# Substitutions in a minibinder against a CopG family protein

The target was a ribbon-helix-helix protein of the CopG family from Pseudoclavibacter.

Target sequence: MSTPATSREAAHVLLDAVSVTEVSPDAAALAYERLVEVGAFVVQVEQGQGLDSDGDPDAEPPADGGPNQVKVNIELSNLLHANYMTLDWLIEELAHARDTTRDDIIIALREHLDSVAAK

Starting binder sequence: SIADRYRVRVDVDDDRGTIDILITPERPDEETYDFARRAANAAVTSFAATGGFDAEPIRRHSLREIAKL

Nothing here was measured; every structure and every effect on binding was a computed prediction.

## Trial 1: D20N

D20, on the binder's second strand, formed a hydrogen bond with target N73. With D20N, binding was expected to increase relative to the starting design.

N20 kept the bond and also rested against target K71 and N73. A neutral amide may have suited this spot better than a carboxylate, although the whole binder shifted, which blurred the cause. This variant became the parent sequence, the basis for further substitutions.

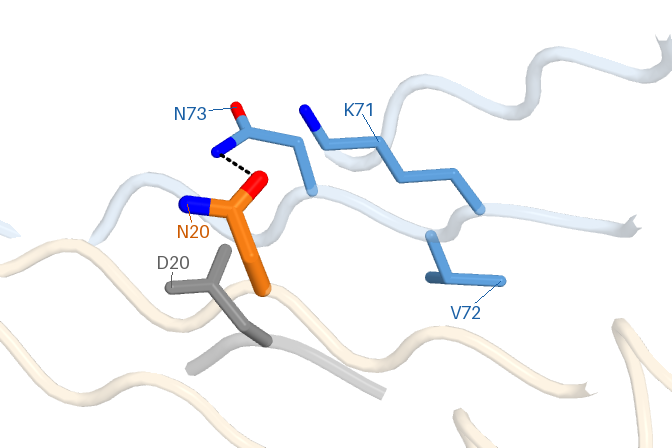
D20N beside target K71, V72 and N73, with the old side chain in gray, the new one in orange and target residues in blue. Each close-up shows one of several predicted models, with close polar atoms joined by dashes; the description keeps to bonds found in a majority of the models.

## Trial 2: A48I

A48, on the binder's first helix, had no steady contact with the target. In the model, the A48I variant seemed to bind about as strongly as the parent sequence.

I48 only grazed target Y32, probably burying too little surface to matter. The substitution was not kept.

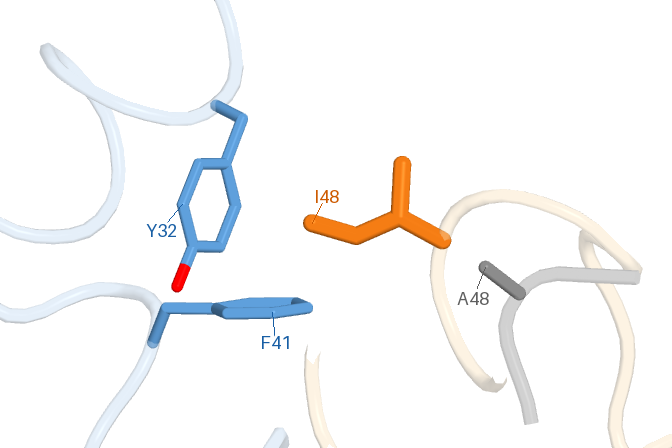
A48I with target Y32 and F41.

## Trial 3: P28V, N41R and A48I

Binder loop residue P28 lay against target P67, while helix residues N41 and A48 had no steady partners. The predicted affinity of the P28V, N41R and A48I variant came out ahead of the parent's.

The binder shifted, and V28 met target Q47, N68, Q69 and V70. R41 lay against target Y32, and I48 now reached target L14 and L35. Added nonpolar contact plausibly helped, but no single substitution could take the credit. All three entered the parent sequence.

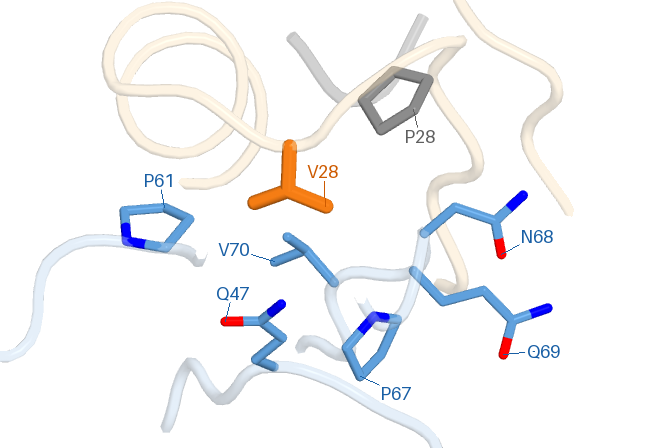
P28V, with the old binder laid onto the new pose, near target Q47, P67, N68, Q69 and V70.

## Trial 4: I19V, N20L and F47Y

On the binder's strand, I19 touched target I74 and L76, and N20 hydrogen-bonded to target N73. On its helix, F47 contacted target L76, L79 and L80. Once I19V, N20L and F47Y were introduced, binding was expected to fall sharply.

V19 retained only a backbone bond to target I74, L20 could not bond to N73, and Y47 lost L76. Thinner packing, a missing hydrogen bond and a hydroxyl among leucines could each have contributed. The parent sequence stood.

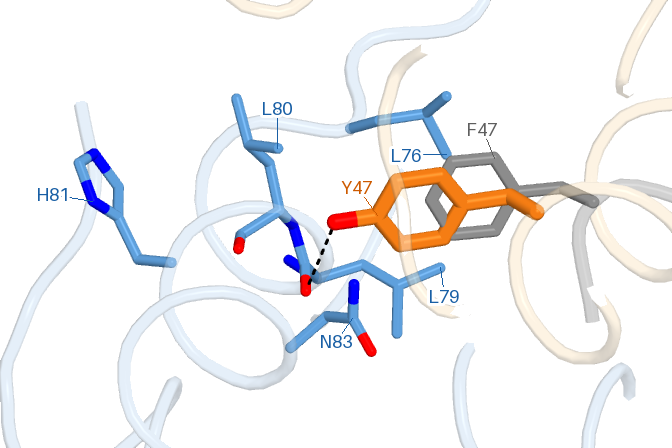
F47Y with target L76, L79, L80, H81 and N83.

## Trial 5: D14W, A36M and G52Q

Binder loop residues D14 and G52 brushed target L80, with G52 also near N83. Helix residue A36 lightly touched target V45, V70 and V72. The D14W, A36M and G52Q variant seemed to bind far less strongly in the model and was dropped.

It could not be placed reliably on the target, so no contacts explained the loss. All three side chains grew, making crowding one possibility.

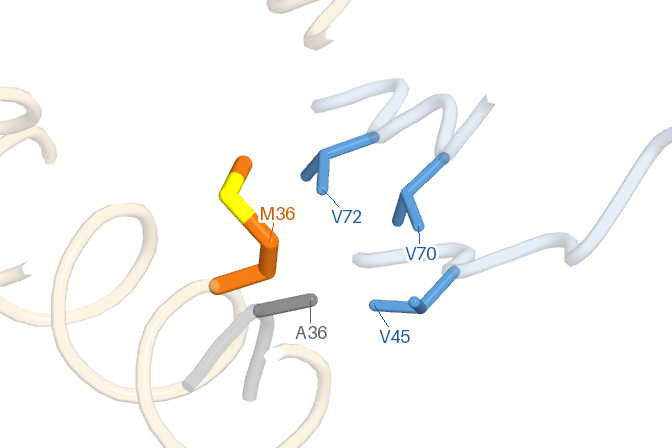
A36M with target V45, V70 and V72.

## Trial 6: T45I

T45, on the binder's helix, made only glancing contact with target A28 and Y32. Set against the parent sequence, T45I came out ahead in predicted affinity.

I45 settled against target A28, A29 and Y32, and nearby binder I48 gained target A31 and Y32. Isoleucine is branched like threonine but larger and entirely nonpolar, which likely suited this alanine-rich helical face. T45I was carried forward.

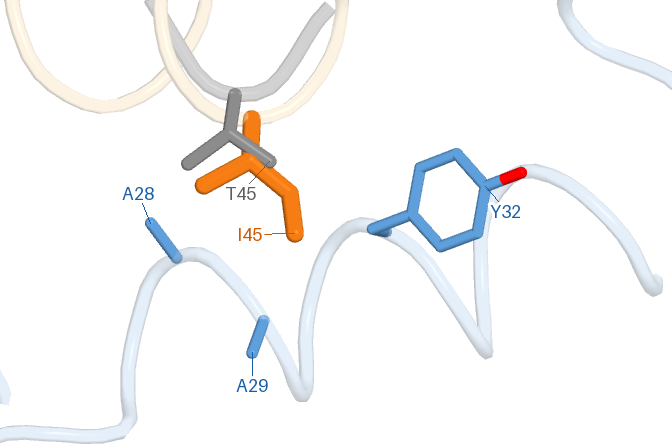
T45I with target A28, A29 and Y32.

## Trial 7: Y33Q

Binder helix residue Y33 leaned on target V45 and V70 and hydrogen-bonded to Q47. With Y33Q, binding was expected to stay level.

Q33 merely skimmed target V45 and Q47, suggesting that the tyrosine's contacts were worth less than they looked. The parent sequence kept Y33.

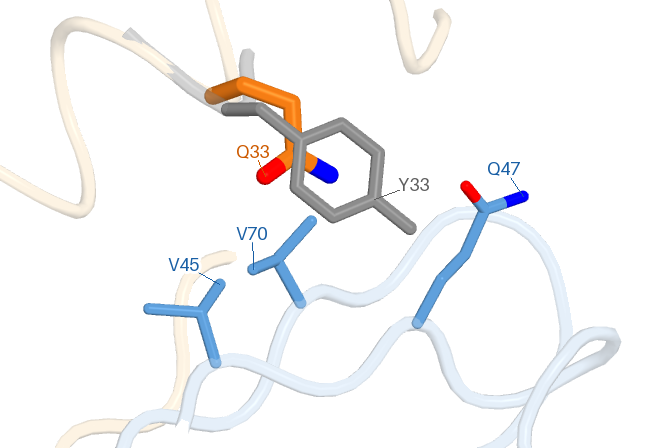
Y33Q with target V45, Q47 and V70.

## Trial 8: R7M, F47M and I48V

R7, on the binder's first strand, had no steady partner. On its helix, F47 touched target L76 and L79, and I48 nestled among target L14, A28, A31, Y32 and L35. As modelled, the R7M, F47M and I48V variant appeared to bind far more weakly and was discarded.

No dependable bound arrangement emerged. Losing a ring and shortening a well-enclosed side chain might have undermined the helix's packing, but neither change was isolated.

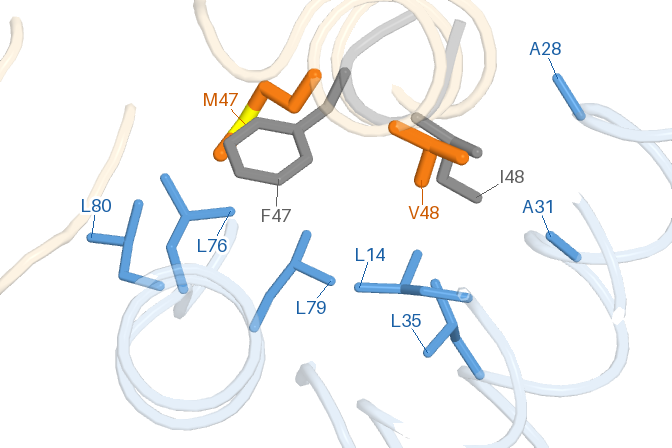
I48V and F47M with target L14, A28, A31, L35, L76, L79 and L80.

## Trial 9: R7Q, L22A and R41F

Binder R7 lacked a steady contact, strand residue L22 touched target Q69 and K71, and helix residue R41 lay against target Y32 while forming a salt bridge with E33. The computed affinity of the R7Q, L22A and R41F variant came out far behind.

A22 hardly reached the target. F41 contacted target A29 and Y32 but could not form the salt bridge, and binder I45 lost those same two partners. The ring may therefore have displaced a useful neighbor. None of the three was kept.

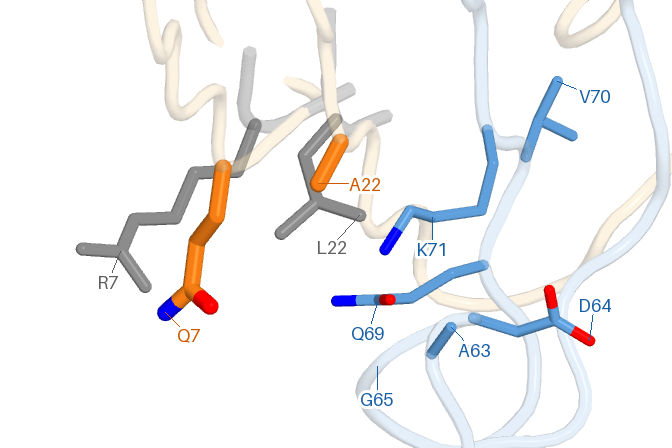
L22A and R7Q with target residues including Q69, V70 and K71.

## Trial 10: F53Y

F53, in a binder loop, rested on target L87. After F53Y, binding was expected to match that of the parent sequence.

Y53 held the same contact, so the ring probably did the work while the hydroxyl added little. F53 stayed.

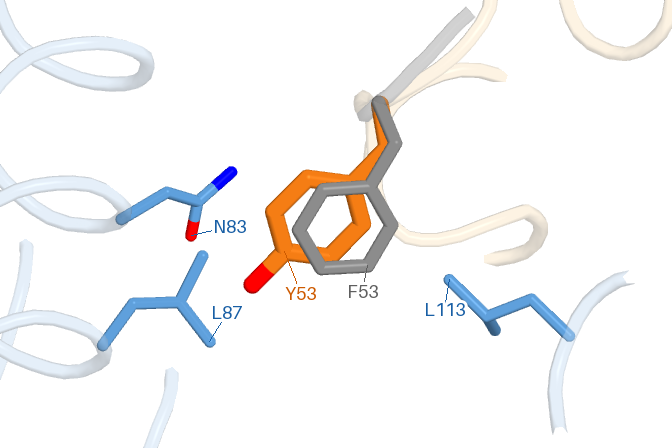
F53Y with target N83, L87 and L113.

## Trial 11: A40S, I45N and A49S

Along the binder's helix, A40 grazed target V43, V72 and I74, I45 covered target A28, A29 and Y32, and A49 brushed A28. The A40S, I45N and A49S variant seemed, by prediction, to bind less strongly and was set aside.

S40 met target V43, but N45 made only faint contact and S49 nothing steady. Binder I48 also lost target A28, A31 and Y32. This roughly reversed trial 6 and was consistent with a nonpolar preference at position 45, though the serines may have contributed.

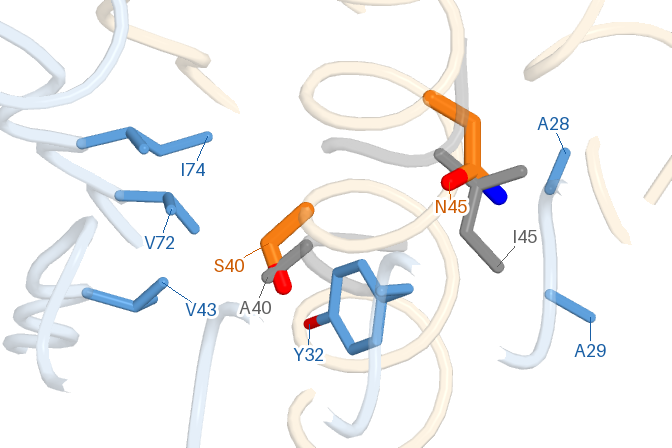
I45N and A40S with target A28, A29, Y32, V43, V72 and I74.

## Trial 12: I23Y, A36E and I48M

Binder strand residue I23 shared a backbone hydrogen bond with target V70. On the helix, A36 sat near target V45, V70 and V72, and I48 filled the patch around target L14 and L35. With I23Y, A36E and I48M, predicted affinity came out far behind the parent's.

Y23 kept the bond and leaned on target V70, but neither E36 nor M48 held a steady contact. A charge beside valines and the loss of I48's packing were both plausible causes. The parent sequence was retained.

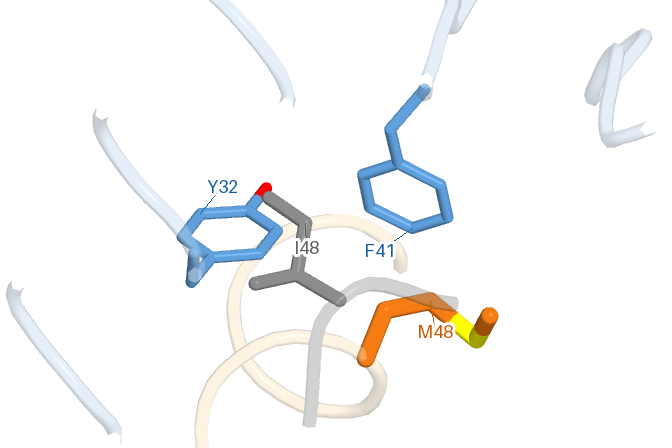
I48M, with the old binder laid onto the new pose, near target Y32 and F41.

## Trial 13: A43K

A43, on the binder's helix, lightly touched target I74. Once A43K was introduced, binding was expected to decrease greatly.

K43 still only grazed I74. Some contacts appeared elsewhere, but binder V44, G51 and F53 lost target L76, N83 and L87, respectively. A long, charged side chain probably fitted poorly in this nonpolar space and disturbed its surroundings. A43 stayed.

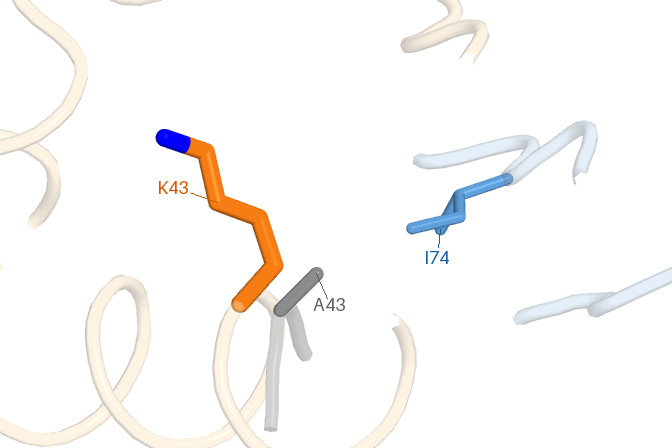
A43K with target I74.

## Trial 14: L22Q

Binder strand residue L22 lay across target Q69 and K71. The modelled L22Q variant seemed to bind about as strongly as the parent sequence and was not adopted.

Q22 only brushed target Q69, V70 and K71. Leucine's packing thus looked dispensable, hinting that L22A was not the main problem in trial 9.

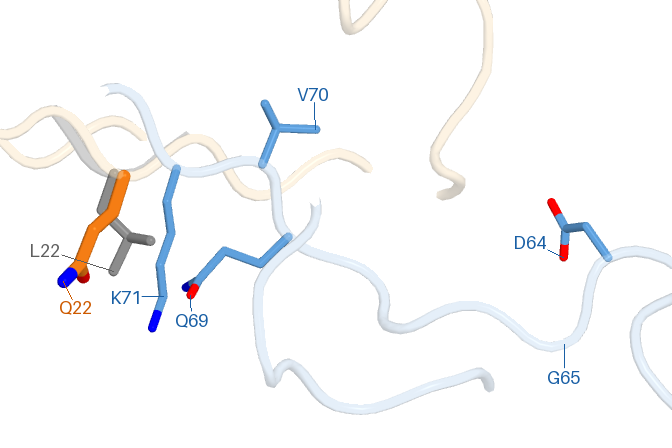
L22Q with target D64, G65, Q69, V70 and K71.

## Trial 15: N20Q

N20, on the binder's strand, hydrogen-bonded to target N73. Set against the parent sequence, N20Q came out even in predicted affinity.

Q20 preserved the bond and added contact with target K71, so either amide apparently served. N20 was retained.

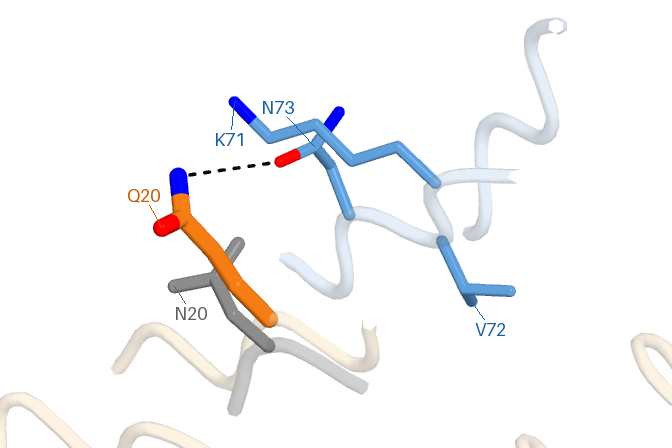
N20Q with target K71, V72 and N73.

## Trial 16: I23T

Binder strand residue I23 held target V70 through its backbone. With I23T, binding was expected to remain level.

T23 made the same bond, which likely explained why a smaller, more polar side chain was tolerated. The parent sequence was unchanged.

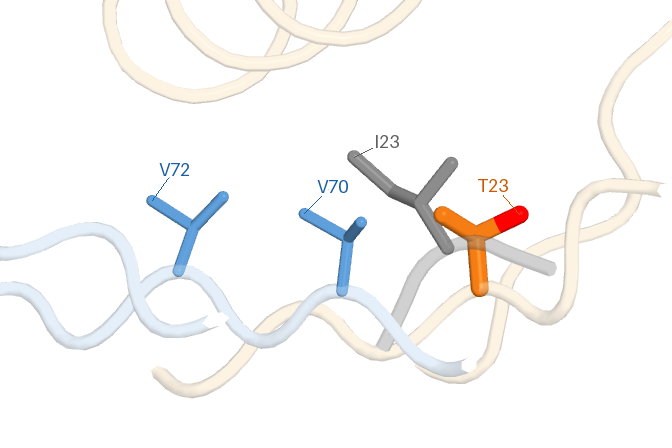
I23T with target V70 and V72.

## Trial 17: I23F

I23F placed a ring at the same strand position, where I23 bonded to the backbone of target V70. In the model, this variant seemed to bind about as strongly as the parent sequence.

F23 kept the bond and added packing against target V70, while binder R9 gained a salt bridge with target D52. Binder T24 lost its hold on target Q69, so gains and losses may have cancelled. I23 stayed.

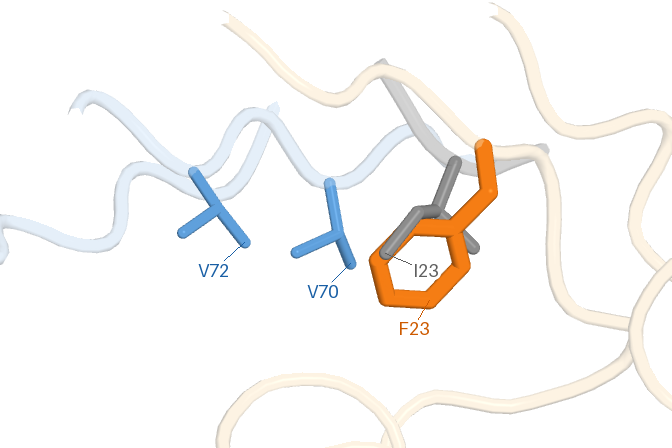
I23F with target V70 and V72.

## What the predictions favored

The best design carried D20N, P28V, N41R, T45I and A48I, and was predicted to bind far more strongly than the starting design.

Final binder sequence: SIADRYRVRVDVDDDRGTINILITPERVDEETYDFARRAARAAVISFIATGGFDAEPIRRHSLREIAKL

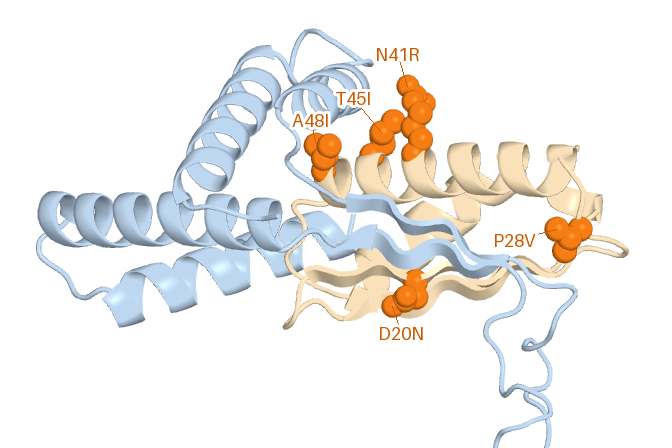
The final complex, with the target in pale blue, the binder in pale orange and side chains that differ from the start as orange spheres.

The predictions favored a binder strand whose positions 17, 19, 21 and 23 paired through the backbone with target L76, I74, V72 and V70. A neutral amide at binder position 20 suited target N73, and valine at 28 met the target around Q47 and V70.

On the binder's helix, they favored isoleucines at 45 and 48 against the target surface around A28 and Y32, with position 45 supported most directly. Nonpolar V44 and F47 covered target L76 and its neighbors, while R41 paired with target E33. Binder positions 22, 23, 33 and 53 tolerated the single substitutions tried.

The predictions argued clearly against lysine at binder position 43. Less certainly, because those substitutions came in groups, they argued against bulk or charge at 36, a polar residue at 45, and replacing R41, F47 or I48.